The starting design is an 88-residue helical minibinder that lays its first two helices against a mostly helical face of its target, the self-protective colicin-like immunity protein from Lachnospiraceae. All structures and binding effects described here are computed predictions, not laboratory measurements.

Target, possibly one domain of the protein: MQEYSRILIEQYCMTHRNTKKSKFLWDLVDLSYTMECEPEEWEALQLERYINQERNPELREALEDLDEFLFE

Starting design: MDFEKELEELKADVRKAHSQVWDASDGAPEELARKLFNAFLDFRAKLSAFEEILERGGSEEEAEAALRRVLDAKRRFEEVFEEVERQN

Predicted starting complex, target first:
Amino acid sequence: MQEYSRILIEQYCMTHRNTKKSKFLWDLVDLSYTMECEPEEWEALQLERYINQERNPELREALEDLDEFLFE
Amino acid sequence: MDFEKELEELKADVRKAHSQVWDASDGAPEELARKLFNAFLDFRAKLSAFEEILERGGSEEEAEAALRRVLDAKRRFEEVFEEVERQN
Repeated sequence: MQEYSRILIEQYCMTHRNTKKSKFLWDLVDLSYTMECEPEEWEALQLERYINQERNPELREALEDLDEFLFE
Repeated sequence: MDFEKELEELKADVRKAHSQVWDASDGAPEELARKLFNAFLDFRAKLSAFEEILERGGSEEEAEAALRRVLDAKRRFEEVFEEVERQN
């Protein structure tokens, strides 16, 4: 997973701190760094929903990078 | 110097910081929260650069310089984190 992708996602989360989406993404980025536990199926489904909703192409690519790293 | 041991300890420090930054920023003024976020991201970026140097087999000089940059960024992060805690 590219560090640029993690940085973009974290910047998004910090500018939208008061949302469930941002907390979810923040925790997944943490998991991507540590890989100390196995990601769950519901997390994969929710991430795919956010990817499908994201209209910013750079952020969507970063979320796709996270999805591939954690779930493939 | 055991660079691999330093890397593992700093990775643990970043994981702890990542888990703490979200909650700490919730109680802070926006300007201070942004300062904390930026300090954390700098710490993470420097750690990733240090890890990359060790993975590709960089020289001892490169590893030592990268480690110094991580430690400097960690110190700056800790200073901001303490400032946030004083506000809460």

On binder helix 1, H18, V21 and W22 gather around target W26, while V14 and R15 rest on target Y33 and S25 hydrogen-bonds to target R17. On binder helix 2, F37 meets target M14 and W26, F40 and L41 lie against target E10, and R44 forms salt bridges with target E3 and E10.

## Trial 1: H18→Y

Q: What does H18→Y do on binder helix 1?

A: It comes out about level in the prediction, so H18 stays. Like histidine, tyrosine lies against target W26 and D30 and hydrogen-bonds to W26, though it loses target V29. One polar aromatic ring seems able to replace another here.

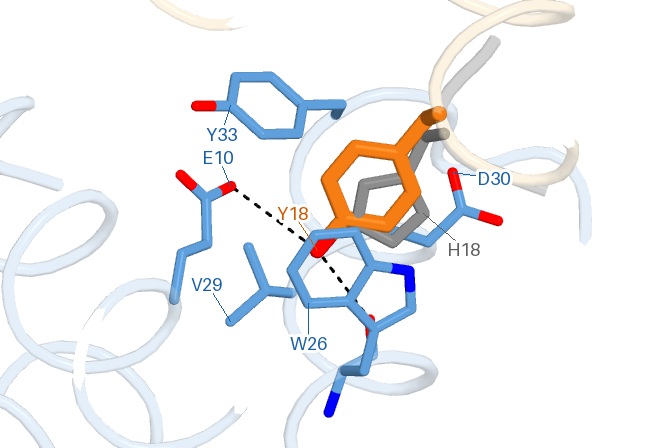
H18→Y, with the old side chain in gray, the new one in orange, and target E10, W26, V29, D30 and Y33 in blue. Throughout, dashed lines are the polar contacts of just the one model drawn; a bond that most other predictions lack is treated as absent in the text.

## Trial 2: S48→D

Q: How does the design fare with S48→D on helix 2?

A: It is a far better predicted binder and becomes the working design. Serine only grazes target E3, whereas aspartate rests against target Y33 and hydrogen-bonds to it. Binder V21 also gains target M14, and binder L41 gains target I7, while a few other contacts drop away. The gains may outweigh the cost of placing a negative charge near target E3.

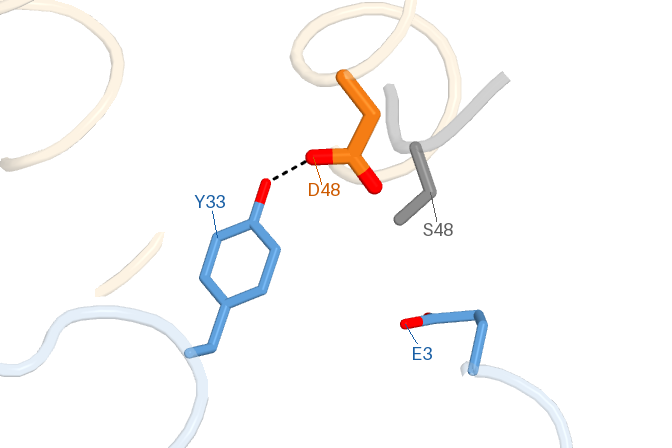
S48→D with target E3 and Y33.

## Trial 3: A45→G

Q: What follows from A45→G, also on helix 2?

A: The variant comes out far behind in the prediction. Alanine has no lasting contact with the target, yet with glycine the binder cannot be placed reliably. Contacts do not explain this, but glycine's flexibility may loosen the helix carrying binder R44 and D48.

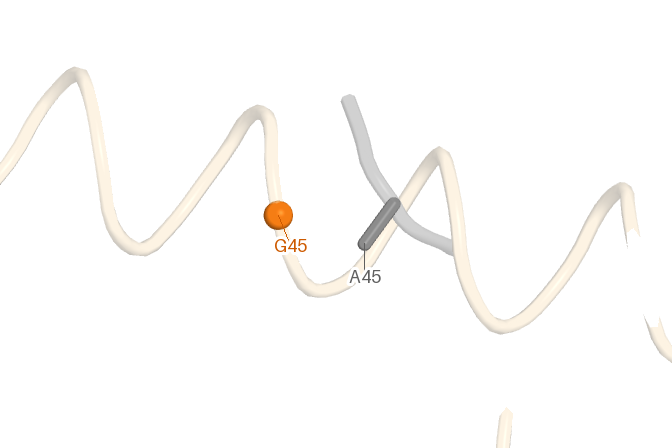
A45→G, with no target residue near enough to draw.

## Trial 4: R44→Y

Q: What happens with R44→Y on helix 2?

A: This is a much poorer predicted binder. Arginine forms salt bridges with target E3 and E10 and leans on target Y33, while the tyrosine variant has no dependable modelled arrangement. A neutral ring probably cannot replace a positive charge between acidic side chains.

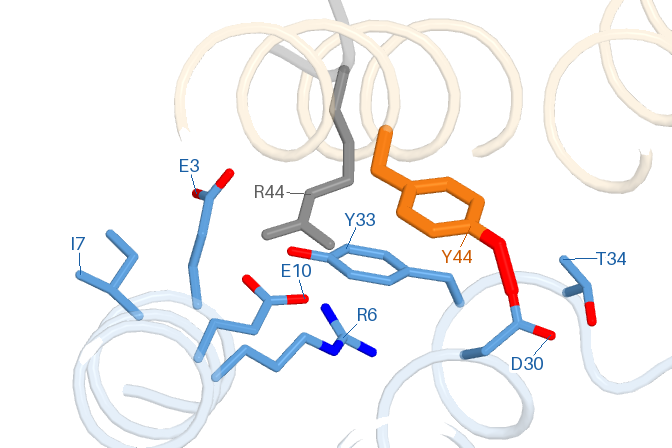
R44→Y among target residues including E3, E10 and Y33.

## Trial 5: A28→I

Q: Where does A28→I, in a binder loop, leave the design?

A: The prediction is essentially unchanged, and A28 is retained. Alanine just brushes target R17, and isoleucine finds no steady partner, so its extra hydrophobic surface appears to go unused.

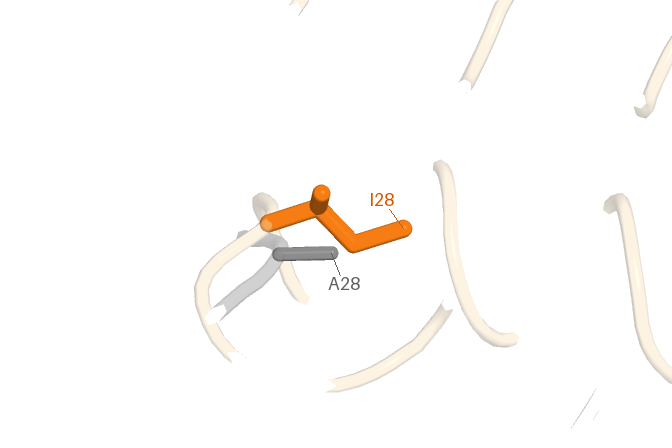
A28→I, with no target residue in drawing range.

## Trial 6: W22→V

Q: What is the effect of W22→V on helix 1?

A: The edit puts the design far behind in the prediction. Tryptophan spreads across target C13, S22, K23 and W26, but valine reaches only target W26. The small, branched side chain probably leaves much of this broad patch uncovered.

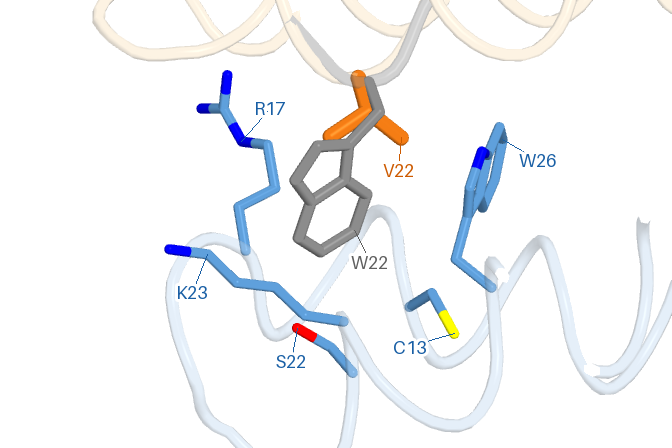
W22→V with target C13, R17, S22, K23 and W26.

## Trial 7: R15→Y

Q: How does R15→Y on helix 1 compare with the working design?

A: It makes a far poorer predicted binder. In the working design, arginine lies along target T34 and forms a salt bridge with E36 in a target loop. Tyrosine cannot supply that charge pairing, which may be why the binder's placement becomes uncertain.

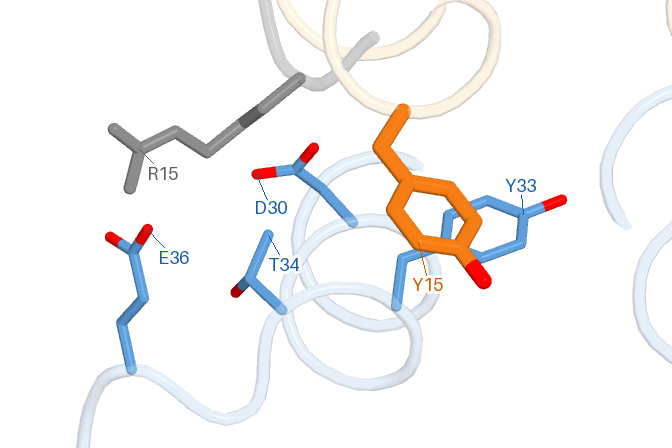
R15→Y with target D30, Y33, T34 and E36.

## Trial 8: F37→M

Q: What comes of F37→M on helix 2?

A: Methionine comes out far behind in the prediction. Phenylalanine touches target E10, Q11, M14 and W26, of which methionine keeps only M14 and W26. Among other shifts, binder R15 loses its salt bridge to target E36. Both side chains are hydrophobic, so the ring's breadth and rigidity seem to matter.

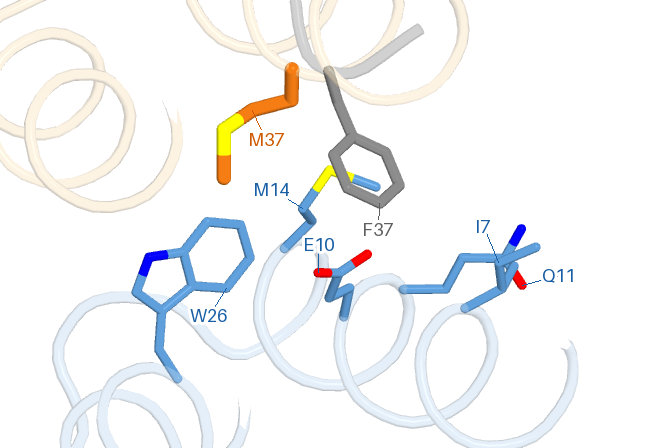
F37→M with target I7, E10, Q11, M14 and W26.

## Trial 9: D48→P

Q: What does D48→P do on helix 2?

A: The two designs are roughly tied in the prediction, so D48 stays. Proline gives up the hydrogen bond to target Y33 and instead rests on target E3, without aspartate's charge repulsion. These changes may offset each other, although contacts also shift at binder R15 and H18. The hydrogen bond is apparently not indispensable.

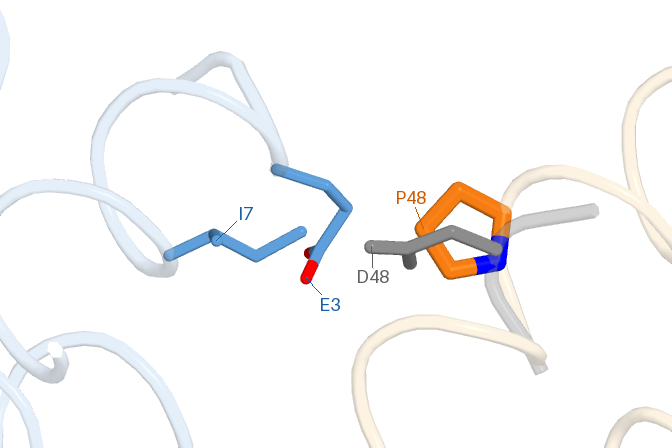
D48→P with target E3 and I7, the old binder superimposed on the new pose.

## Trial 10: D48→E

Q: And what about D48→E at the same position?

A: The result is a poorer predicted binder. Glutamate gains a salt bridge with target R6, but it loses target Y33 and lies against the like-charged target E3. Unlike proline, it gives up the hydrogen bond while keeping the repulsion, a plausible reason for the difference.

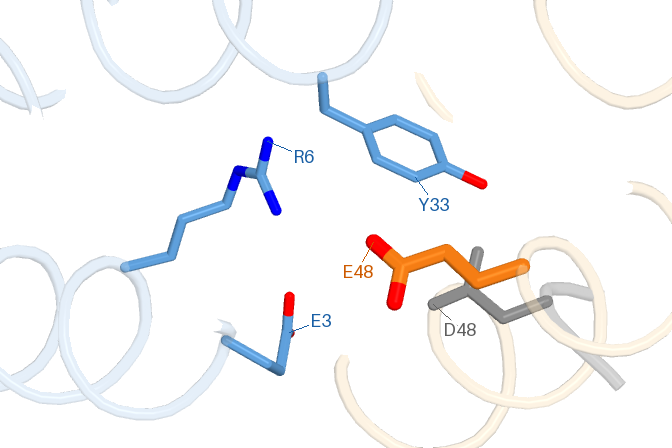
D48→E with target E3, R6 and Y33.

## Trial 11: R44→S

Q: How does the design respond to R44→S on helix 2?

A: It falls far behind in the prediction. Serine hydrogen-bonds to target Y33, but arginine's salt bridges to target E3 and E10 are gone. A short polar group seems to be little compensation for the long, charged one.

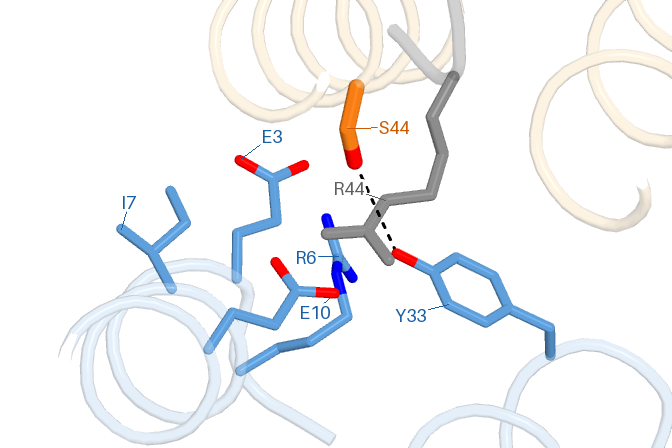
R44→S with target E3, R6, I7, E10 and Y33.

## Trial 12: Q87→S

Q: What happens with Q87→S, at the end of binder helix 3?

A: The variant is a much poorer predicted binder. Glutamine makes no steady contact with the target, yet with serine the modelled complex becomes unreliable. The contacts offer no explanation.

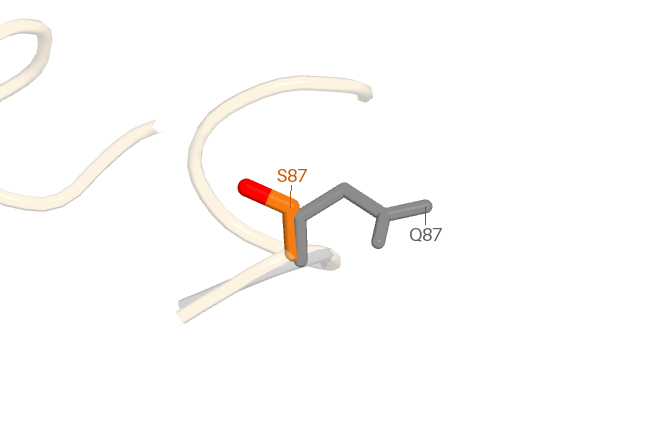
Q87→S, with the variant superimposed on the earlier design's pose and no target residue near enough to draw.

## Trial 13: R44→N

Q: Where does R44→N on helix 2 leave the design?

A: It comes out far behind in the prediction, with no trustworthy placement on the target. Asparagine, like tyrosine and serine, has no positive charge to offer target E3 and E10. Together these variants suggest a need for arginine's charge, its reach, or both.

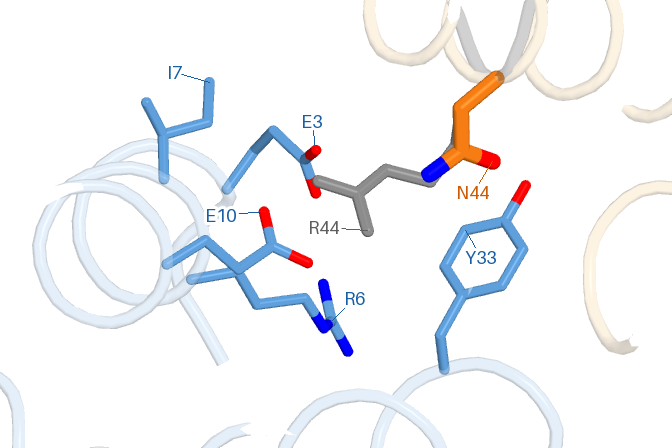
R44→N with target E3, R6, I7, E10 and Y33, the variant superimposed on the earlier design's pose.

## Trial 14: E9→K

Q: What is the effect of the charge reversal E9→K on helix 1?

A: A far poorer predicted binder results. Neither side chain holds a contact with the target, so there is no direct explanation. Elsewhere, binder V21 loses target M14 and binder F37 loses target E10 and Q11, while binder F40 gains target W26. This hints at an indirect change in how the helices sit.

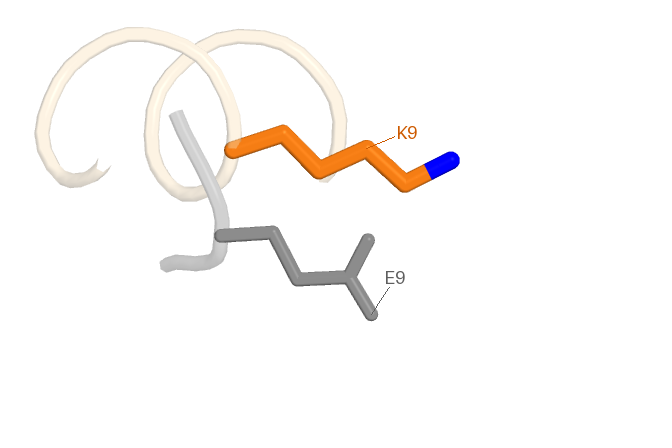
E9→K, with no target residue close enough to show.

## Trial 15: R15→E

Q: What follows from R15→E on helix 1?

A: The design lands far behind in the prediction, and its position on the target is uncertain. Where arginine pairs with target E36, glutamate would be expected to repel it. As with tyrosine, losing the positive charge is a likely cause.

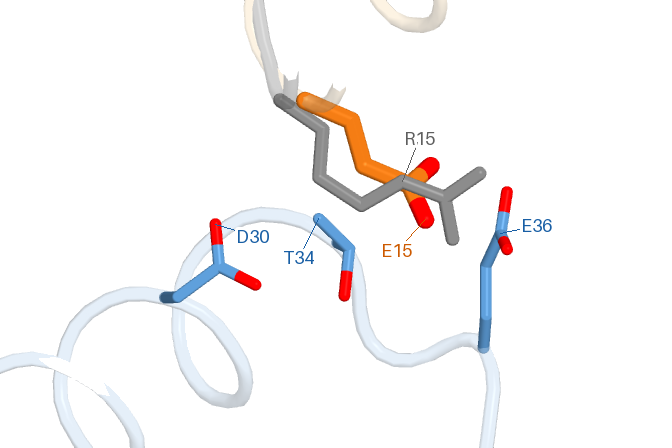
R15→E with target D30, T34 and E36.

## Trial 16: S25→Y

Q: How does S25→Y fare, near the end of helix 1?

A: It is about as good a predicted binder, and S25 remains. Both residues lie against target M14 and R17, but tyrosine lacks serine's backbone hydrogen bond with target R17. The larger ring seems to fit without finding any new partner.

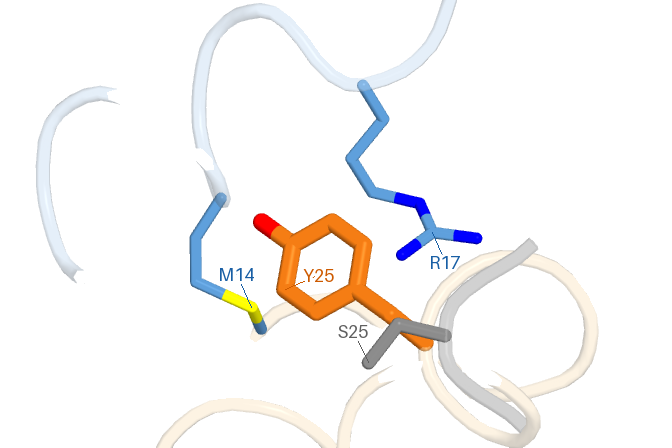
S25→Y with target M14 and R17.

## Trial 17: L41→V

Q: What does L41→V do on helix 2?

A: It comes out ahead in the prediction and joins S48→D in the working design. Both side chains rest on target I7, so the local contact does not explain the gain. Farther away, target R17 gains contact with binder D26 and a backbone hydrogen bond with binder W22, and its hydrogen bonding to binder S25 changes. The smaller valine may let the binder settle a little differently.

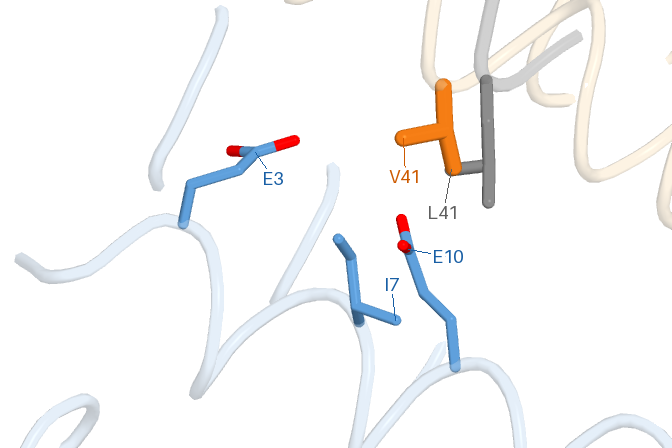
L41→V with target E3, I7 and E10.

## Trial 18: K11→L

Q: What comes of K11→L on helix 1?

A: This is a better predicted binder, and the edit is carried forward. Lysine has no steady partner on the target, whereas leucine settles against target Y33. A hydrophobic side chain one turn from binder V14 plausibly extends the nonpolar cover over that ring.

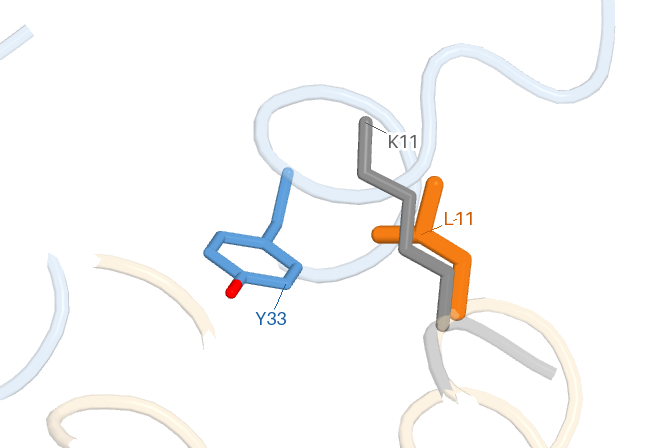
K11→L with target Y33.

## Trial 19: A12→R

Q: How does the design fare with A12→R on helix 1?

A: It stays about level in the prediction, so A12 is kept. Neither alanine nor arginine makes lasting contact with the target, and the added charge appears to contribute little.

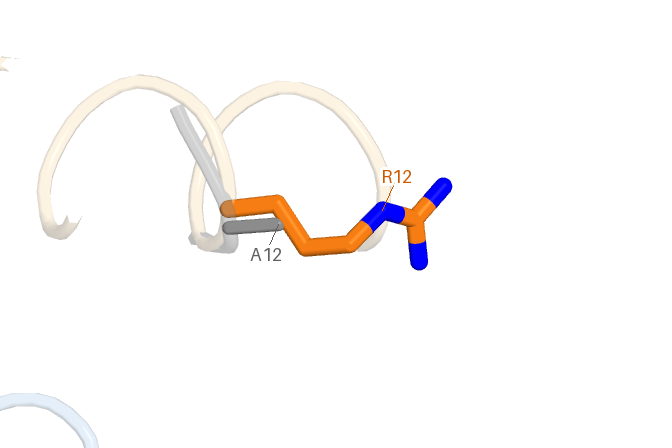
A12→R, with no target residue near enough to draw.

## What this target wants

The best design overall carries K11→L, L41→V and S48→D. It is a far better predicted binder than the starting design, and its interface is modelled with confidence.

Final design: MDFEKELEELLADVRKAHSQVWDASDGAPEELARKLFNAFVDFRAKLDAFEEILERGGSEEEAEAALRRVLDAKRRFEEVFEEVERQN

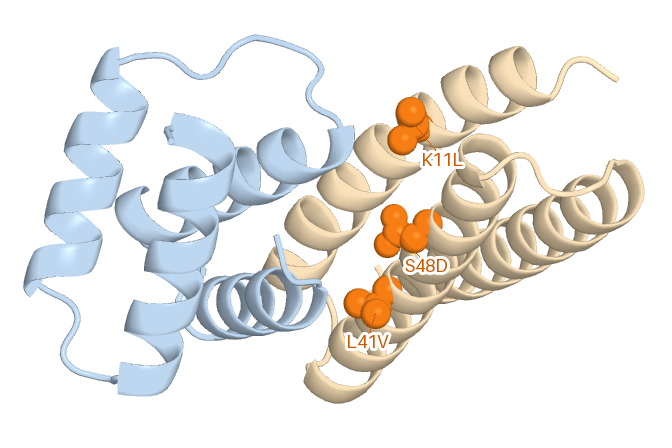
The whole final complex, with the target in pale blue, the binder in pale orange, and side chains that differ from the start as orange spheres.

The predictions favor broad aromatic side chains around target W26. Tryptophan at binder position 22 also covers target C13, R17, S22 and K23, and phenylalanine at binder position 37 reaches target I7, E10, Q11 and M14. Binder H18 and V21 complete this cluster. They also favor arginine at binder position 44, facing target E3 and E10, and at binder position 15, which pairs with target D30 and E36 in the final design.

Around target Y33, the predictions prefer leucine to lysine at binder position 11. At binder position 48 they prefer aspartate to serine or glutamate, with proline doing about as well as aspartate. Against target I7, valine at binder position 41 is favored over leucine. Binder positions 12, 18, 25 and 28 each accept the larger residue tried, without predicted benefit.

The predictions argue against shrinking binder W22, removing the ring of binder F37, or neutralizing either interface arginine. They also disfavor the binder edits R15→E, A45→G, E9→K and Q87→S. The last three show that a position with no steady target contact is not necessarily free to change.